Client: The target is a CMP/dCMP-type deaminase domain-containing protein from unclassified Deltaproteobacteria: MKNTTEGFMKIAIAEARKGLNKGNRPFGSVIVRDGKVVARAHSTAFSGHDVTAHAELSAIKKCFRTAKTRDLKGCAIYATGEPCLMCSASIAWANLSELFIAADHTDVPASMQPARKRPGKVTYKEIFREFGSKIKVTKGVLREEVIKLYQEFVKKQA

The starting minibinder is: SIKKLVIYLIDLISEYGEDFKTEEEIETFYKYWDYAMEVVSELDDDDDDDDDEINEAYNLLFDFADAYEKGTKKEFYEKLLAQ

A model of the two together, with the target as the first chain:
């Protein structure tokens, strides 16, 4: 159902906004099992002084702590931004079944990107292929709302 | 409590779309449903103690939307009041 898919992404966007209000880049994630929200997280990389504290990885960790499981088959993750290589590997290792993305890497403003270098051309697609993951990927869910949130971040940095 | 907040929001929404589900009625229901989702998100100020309570509030709103689409929102609401 389109409205509930967007509803889950709206929760991820609300998480991203909470991170933004704490001085982090506005990235949020939600994990869903059987139509139920089971974990929510946002980036705390700046506020938590932890470069690995990405929204996706943090949400996955919360699932493991509360669900007492090491396998997230049947779960979907909603991410406001295209997952980085670390988070893509975590998604594959956790065996999540679906990934929903709002904005991709080309949507990220230059002022939010590292100033000097880009990683190679490897994306979540290559990571999933290397793991043999059968994860279903859906892109563009509330893409414009996340782009607006990026613009709010850029404006606060000015 | 979560139940009281969600019951209040559902009560406010419960009158929409009951008889006929035109596109306009569906848009109106989800407009108010989206507002309720936003209210729940504003209750969460990063207090780790209430993560489960906030998740439960979201999930109740998703259950309500599911009942609405199945034509069973009145039954859902009546069960909620009986608790």
């Amino acid at each position: 159902m389109k409205n509930t898919t967007e509803g889950f992404m709206k929760i991820a966007i609300a998480e991203a906004r909470k991170g933004l209000n704490k001085g982090n880049r506005p990235f949020g994630s939600v994990i869903v099992r059987d139509g139920k929200v089971v974990a929510r997280a946002h980036s705390t990389a700046f506020s938590g002084h932890d470069v690995t504290a990405h929204a996706e990885l943090s949400a996955i960790k919360k699932c493991f702590r509360t669900a007492k499981t090491r396998d997230l088959k049947g779960c979907a993750i909603y991410a406001t931004g295209e997952p980085c290589l670390m988070c893509s590997a975590s998604i594959a290792w956790a065996n999540l079944s679906e990934l929903f993305i709002a904005a991709d890497h080309t949507d990220v403003p230059a002022s939010m990107q590292p100033a000097r270098k880009r990683p190679g051309k490897v994306t979540y697609k290559e990571i999933f292929r290397e793991f043999g993951s059968k994860i279903k990927v859906t892109k563009g869910v509330l893409r414009e709302e996340v782009i607006k949130l990026y613009q709010e971040f850029v404006k606060k940095q000015a | 409590s979560i139940k009281k907040l969600v019951i209040y929001l559902i009560d406010l929404i419960s009158e929409y779309g009951e008889d006929f589900k035109t596109e306009e009625e569906i848009e109106t229901f989800y407009k108010y449903w989206d507002y309720a989702m936003e209210v729940v998100s504003e209750l969460d100020d990063d207090d780790d103690d209430d993560d489960d309570e906030i998740n439960e509030a979201y999930n109740l709103l998703f259950d309500f939307a599911d009942a609405y689409e199945k034509g069973t929102k009145k039954e859902f609401y009546e069960k909620l009041l009986a608790q």

What is the site like?

Consultant: A target helix presents a nonpolar patch of Gly7, Phe8 and Ile11, beside a strand carrying Val37. Around them lie the target's positively charged Lys10, Lys18, Lys22, Lys36, Arg40 and Lys62. Nothing here comes from an assay, so all structures and effects on binding are model predictions. Each variant is compared with the template, the best design so far.

Client: Binder Asn55 touches target Val37 and hydrogen-bonds to Arg40. What does Asn55Gln do?

Consultant: Predicted binding is about the same, so the template stays. Glutamine touches target Val37 and Val38 and bonds to the Val37 backbone, apparently trading one hydrogen bond for another.

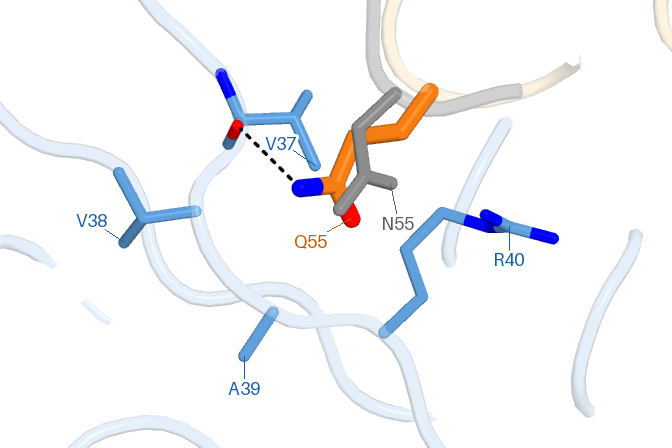
Asn55Gln, old side chain gray and new orange, with target Val37, Val38, Ala39 and Arg40 in blue. The close-ups each come from a single predicted structure, whose polar contacts are dashed; the discussion ignores those that don't recur across predictions.

Client: What about Ser41Glu, Asp44Ile, Ile54Glu and Asn55Ile? Ser41 grazes target Ala14 and Lys18, Asp44 pairs with Lys18 and Arg40, and Ile54 and Asn55 also meet Arg40.

Consultant: They are predicted to impair binding severely, and no reliable pose emerges. Lost salt bridges may contribute, but no substitution is isolated.

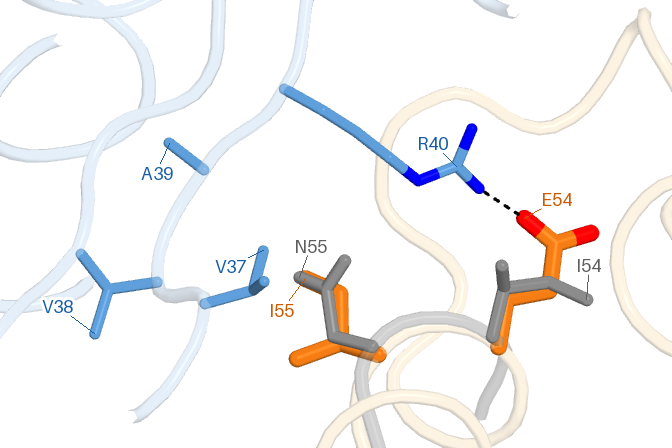
Asn55Ile and Ile54Glu beside target Val37 through Arg40.

Client: And Asp44Lys, Asp46Gln, Asn55Ile and Phe62Ser? Besides the contacts at 44 and 55, Asp46 pairs with target Lys22 and Phe62 covers the nonpolar patch.

Consultant: Predicted binding is greatly impaired. The binder cannot be placed with confidence, plausibly because it gives up both complementary charge and nonpolar cover.

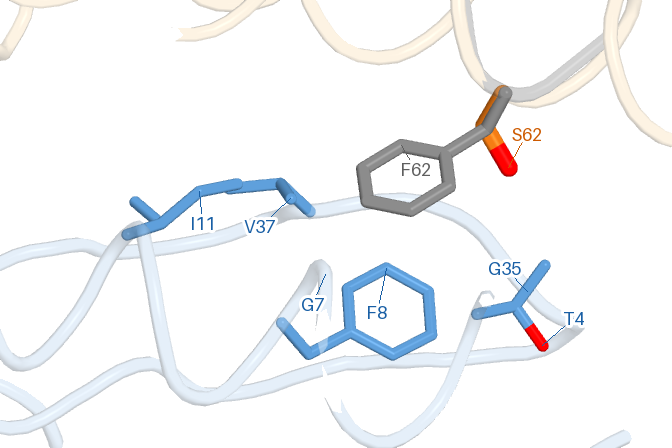
Phe62Ser laid onto the earlier pose, near target Thr4, Gly7, Phe8 and Ile11.

Client: Phe62 rests on target Thr4, Gly7, Phe8 and Ile11. How does Phe62Ile fare?

Consultant: It is predicted to improve binding and becomes the template. Isoleucine touches the same residues, so its smaller, branched shape may simply fit better. Binder Trp33 moves from target Gly7 to Lys10, and target Lys18 gains a backbone hydrogen bond with Ser41 while losing its salt bridge to Asp44.

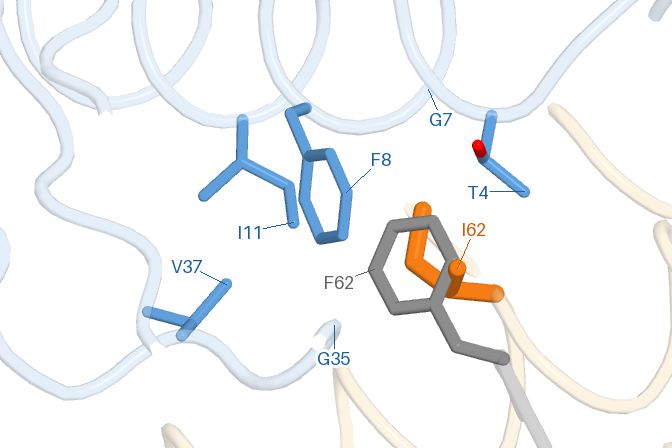
Phe62Ile with target Thr4, Gly7, Phe8 and Ile11.

Client: What about Asn55Trp, where asparagine meets target Val37 and Arg40?

Consultant: This substitution is predicted to impair binding sharply, leaving no trustworthy pose. Since glutamine is tolerated, the large ring probably lacks room beside the strand.

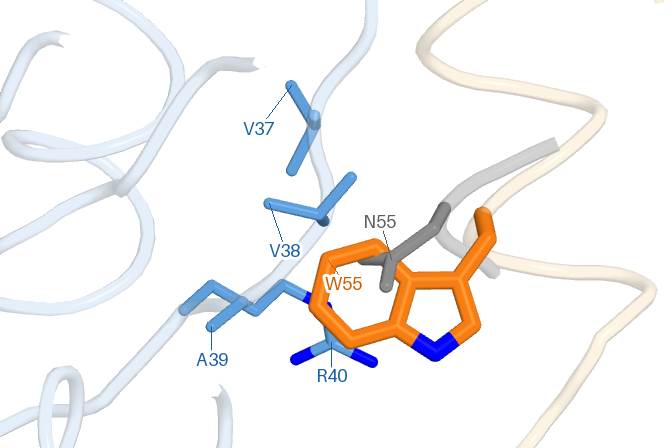
Asn55Trp beside target Val37 through Arg40.

Client: And Tyr16Glu with Glu69Tyr? Tyr16 has no lasting target contact, and Glu69 only brushes target Met1 and Asn3.

Consultant: The pair leaves predicted binding essentially unchanged and is not kept. Tyr69 rests on target Lys2, apparently adding little, while Glu16 stays out of contact.

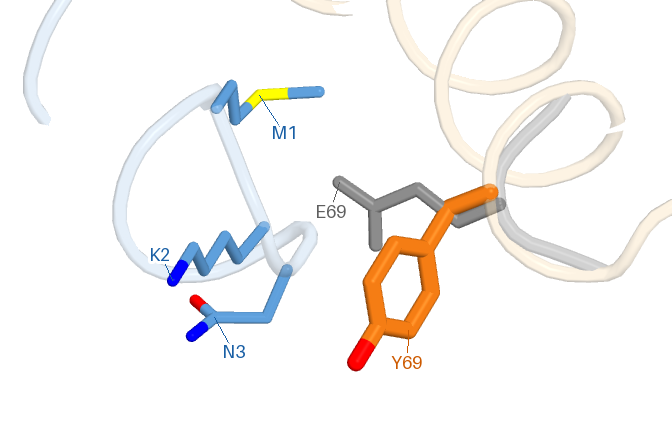
Glu69Tyr with target Met1, Lys2 and Asn3.

Client: What of Tyr30Asn, Asp44Glu, Ile54Glu and Lys70Glu? On the target, Tyr30 touches Met1, Asp44 meets Lys18 and Arg40, Ile54 meets Arg40, and Lys70 has no regular partner.

Consultant: Together they are predicted to impair binding greatly. Asn30 bonds to the target's Met1 backbone, and neither Glu44 nor Glu70 holds a contact. Glu54 pairs with target Lys18 and Arg40 but approaches Glu15. That repulsion and the loss at 44 may outweigh the gains.

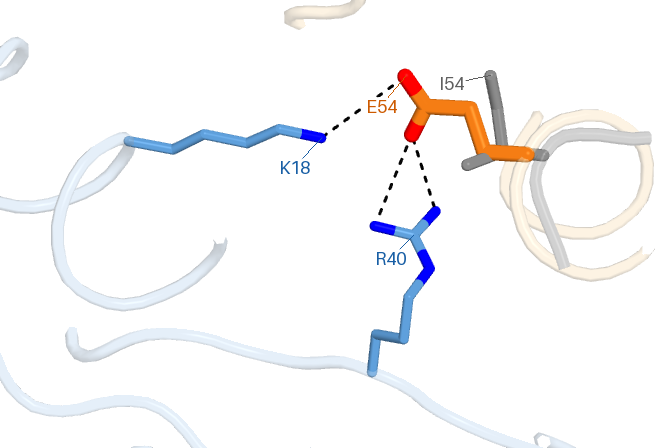
Ile54Glu with target Lys18 and Arg40.

Client: Consider Tyr58Phe, Asn59Thr, Ile62Leu and Asp66Val. In order, the old residues touch target Ile11 and Arg40, Lys36 and Val37, the nonpolar patch, and Thr4.

Consultant: A large impairment of binding is predicted, although most contacts survive. Leu62 exchanges target Thr4 for Met1, Val66 only skims Thr4, and binder Asp63 loses its salt bridge to target Lys36. Several small losses may add up.

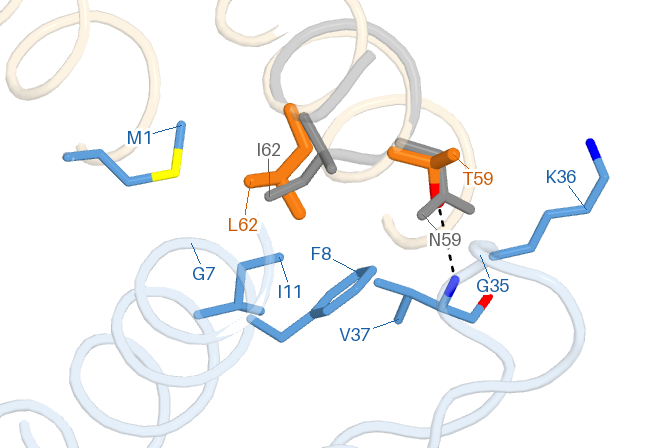
Ile62Leu and Asn59Thr with target Met1, Phe8, Ile11, Lys36 and Val37.

Client: What about Ile54Arg and Asn59Lys, at the contacts with target Arg40 and with Lys36 and Val37?

Consultant: They are predicted to impair binding heavily. The pose shifts, Arg54 sits against target Arg40, and Lys59 loses the strand. Added positive charge probably suits this basic surface poorly.

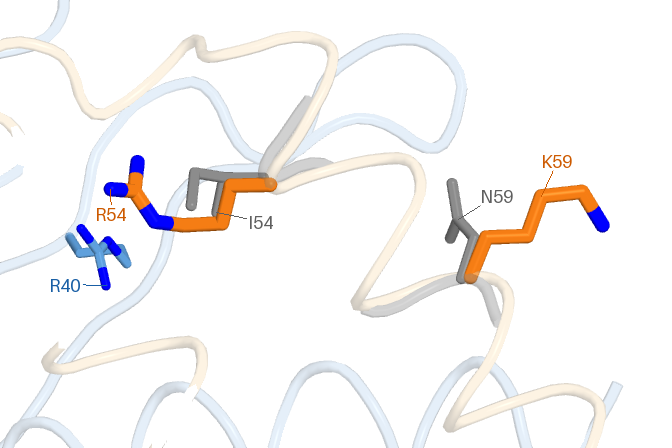
Asn59Lys and Ile54Arg near target Arg40, with the old binder laid onto the new pose.

Client: Tyr30 touches target Met1, and Ser41 has a backbone hydrogen bond with target Lys18. What do Tyr30Phe and Ser41Ala do?

Consultant: Predicted binding holds level, and the template stays. Phe30 touches target Asn3 and Ala41 loses the bond, but binder Asp44 regains its salt bridge to Lys18, perhaps compensating.

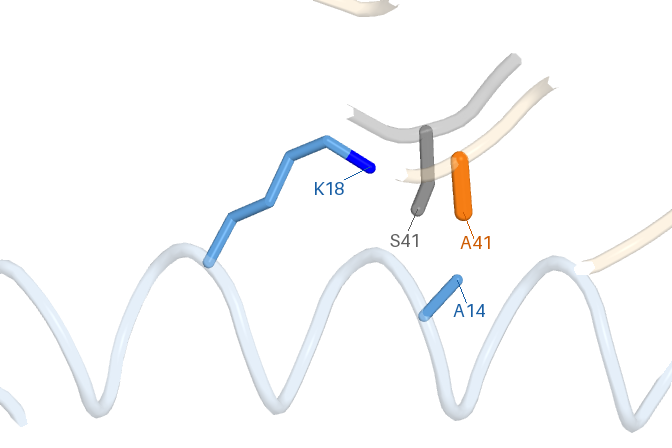
Ser41Ala with target Ala14 and Lys18.

Client: Asn59 lies against target Lys36 and Val37, hydrogen-bonding to the latter's backbone. What about Asn59Leu?

Consultant: That is predicted to impair binding greatly. Leucine touches target Phe8 and Lys36, but its side chain cannot hydrogen-bond. The missing bond likely helps align the binder along the strand.

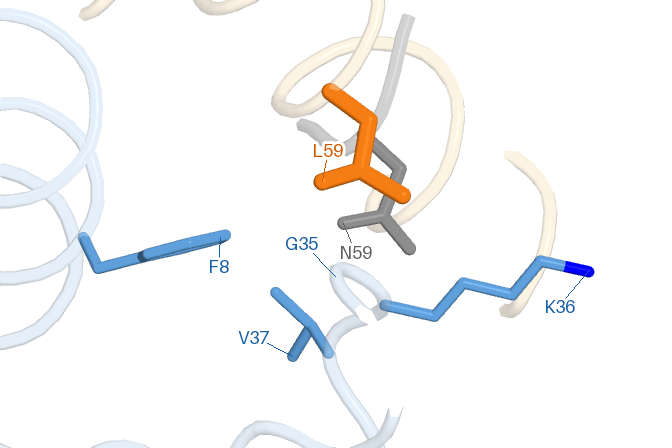
Asn59Leu with target Phe8, Gly35, Lys36 and Val37.

Client: And Tyr58Met, where the ring lies on target Ile11 and Arg40?

Consultant: Predicted binding is strongly impaired. Methionine reaches both residues, yet the binder's loop contacts with target Lys18 and Lys22 rearrange. A flexible chain may be a poor replacement for a broad, rigid ring.

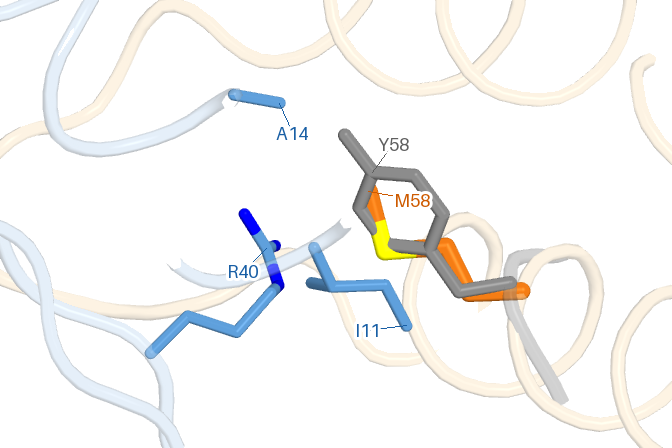
Tyr58Met with target Ile11, Ala14 and Arg40.

Client: Asp51 pairs with target Arg40 and Lys62, and Asn55 also bonds to Arg40. How do Asp51Asn and Asn55Glu fare?

Consultant: They are predicted to impair binding severely. Glu55 forms a salt bridge with target Arg40, but Asn51 loses both partners. An acid at 55 apparently cannot stand in for one at 51, though either substitution could be responsible.

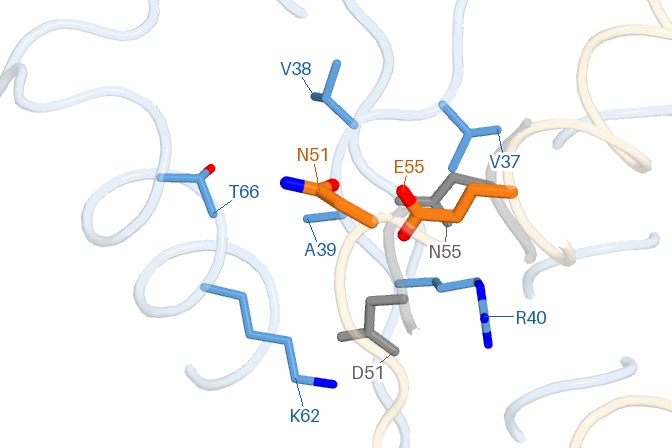
Asn55Glu and Asp51Asn with target Val37, Arg40 and Lys62.

Client: What about Met37Leu, Asp50Asn, Asp51Glu and Ala65Val? Met37 touches target Ile11, Asp50 has no partner, Asp51 has those two salt bridges, and Ala65 grazes target Met1.

Consultant: This variant is predicted to improve binding, so all four join the template. Leu37 touches target Lys10, and Glu51 lies along target Lys62, keeping only that salt bridge. Contacts at 50 and 65 hardly change. Binder Asp44 and Asp46 gain salt bridges to target Lys18, which may help, but no single substitution earns the credit.

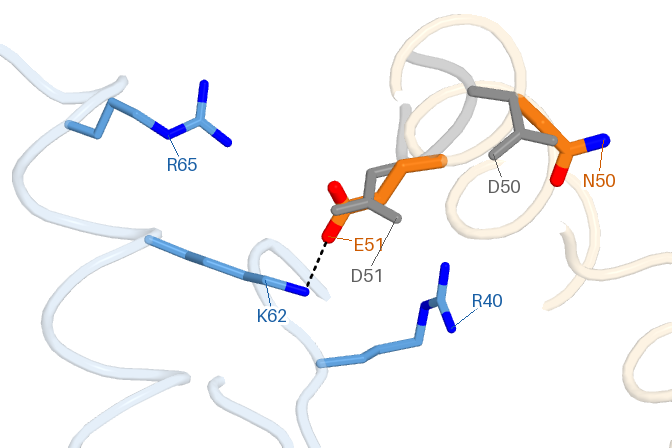
Asp51Glu and Asp50Asn with target Arg40, Lys62 and Arg65.

Client: Asp34 pairs with target Lys10, while Glu69 now touches target Lys2 and bonds to the Asn3 backbone. What do Asp34Asn and Glu69Leu do?

Consultant: Predicted binding is badly impaired, with no dependable pose. Removing two acids probably costs polar anchors, though their shares cannot be separated.

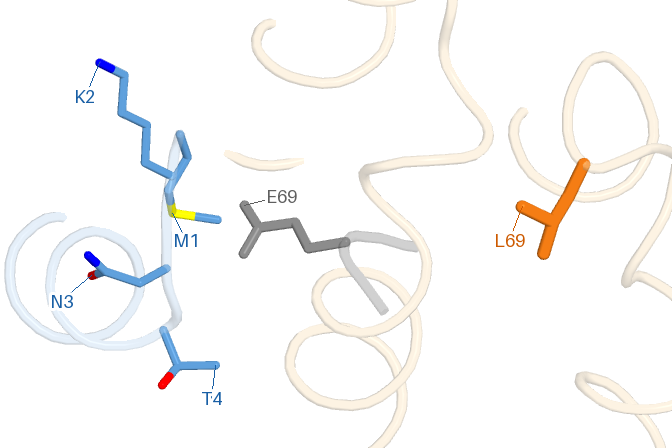
Glu69Leu laid onto the earlier pose, near target Met1 through Thr4.

Client: And Tyr30Asn with Ile54Val? Tyr30 touches target Met1 and bonds to its backbone, and Ile54 leans on target Arg40.

Consultant: The pair is predicted to improve binding and is carried forward. Asn30 only brushes target Met1 and Lys2, while Val54 keeps the Arg40 contact. Binder Leu37 gains target Ile11, and Val65 gains target Asn3 and Thr4, so the smaller side chains may let the helices settle. Tyr30Asn also appears in an earlier, much poorer variant, which shows how little a group reveals about one member.

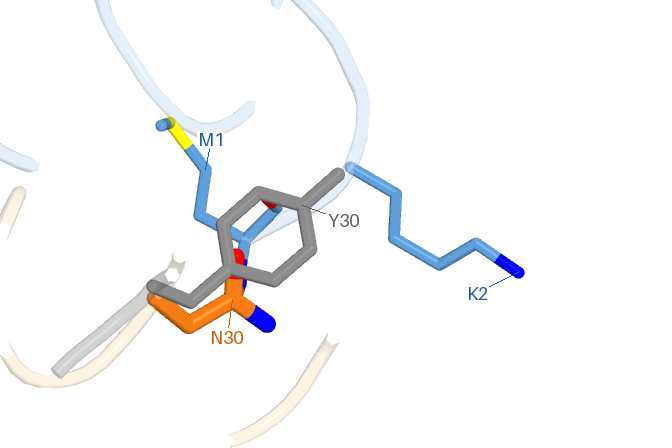
Tyr30Asn with target Met1 and Lys2.

Client: Glu69 now touches target Asn3 and bonds to the Thr4 backbone. What does Glu69Tyr do here?

Consultant: On this template it is predicted to impair binding greatly, and the pose becomes uncertain. It is tolerated alongside Tyr16Glu when Glu69 hardly reaches the target, so the cost likely comes from losing a hydrogen bond acquired since then.

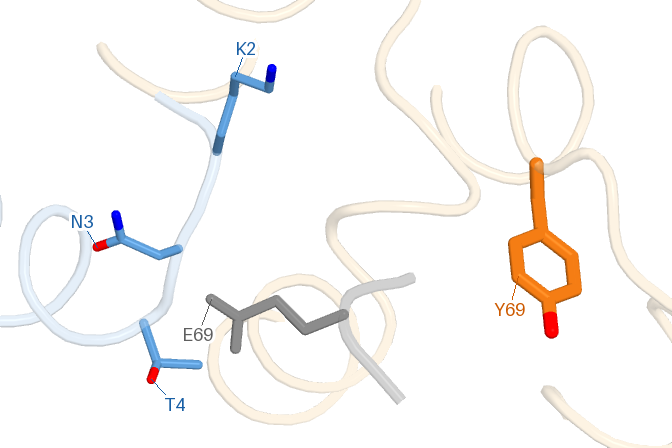
Glu69Tyr laid onto the earlier pose, near target Lys2, Asn3 and Thr4.

Client: What about Thr28Ser and Tyr58Glu? Thr28 has no stable target contact, and Tyr58 still covers target Ile11 and Arg40.

Consultant: A large impairment of binding is predicted. Ser28 stays out of contact, while Glu58 touches Ile11 and pairs with Arg40. Binder Glu51 loses its salt bridge and Glu69 its hydrogen bond. As with methionine, losing the ring is the likely problem.

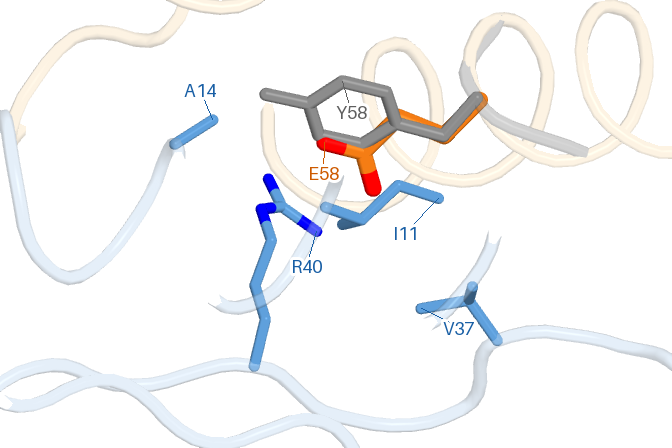
Tyr58Glu with target Ile11, Ala14, Val37 and Arg40.

Client: Which design is best overall?

Consultant: The template carrying Tyr30Asn, Met37Leu, Asp50Asn, Asp51Glu, Ile54Val, Phe62Ile and Ala65Val. Together these are predicted to improve binding greatly over the start, with a confidently modelled interface. Its sequence is: SIKKLVIYLIDLISEYGEDFKTEEEIETFNKYWDYALEVVSELDDDDDDNEDEVNEAYNLLIDFVDAYEKGTKKEFYEKLLAQ

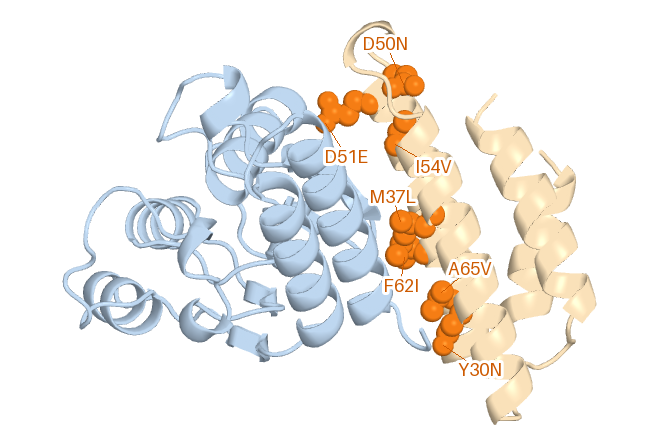
The final complex, target pale blue and binder pale orange, with substituted side chains as orange spheres.

Client: What does this target want from a binder?

Consultant: The predictions favor a nonpolar center ringed by acids. In the center, they prefer isoleucine to phenylalanine at binder position 62, and tyrosine at 58 across target Ile11 and Arg40. Binder Trp33, Leu37, Val54 and Val65 add further packing. Along the strand, they favor hydrogen-bonding amides: asparagine at 59, and asparagine or glutamine at 55.

Around the rim, binder Asp34, Asp44, Asp46, Glu51 and Asp63 pair with target Lys10, Arg40, Lys22, Lys62 and Lys36 respectively, although none is tested alone. Glutamate is also favored at 69 once it reaches the target's backbone.

The predictions argue against a bulky ring at 55, leucine at 59 and removing the ring at 58. With less certainty, because the evidence comes from grouped substitutions, they also disfavor either charge at 54, stripping the rim's acids, and adding positive charge opposite the target's lysines and Arg40.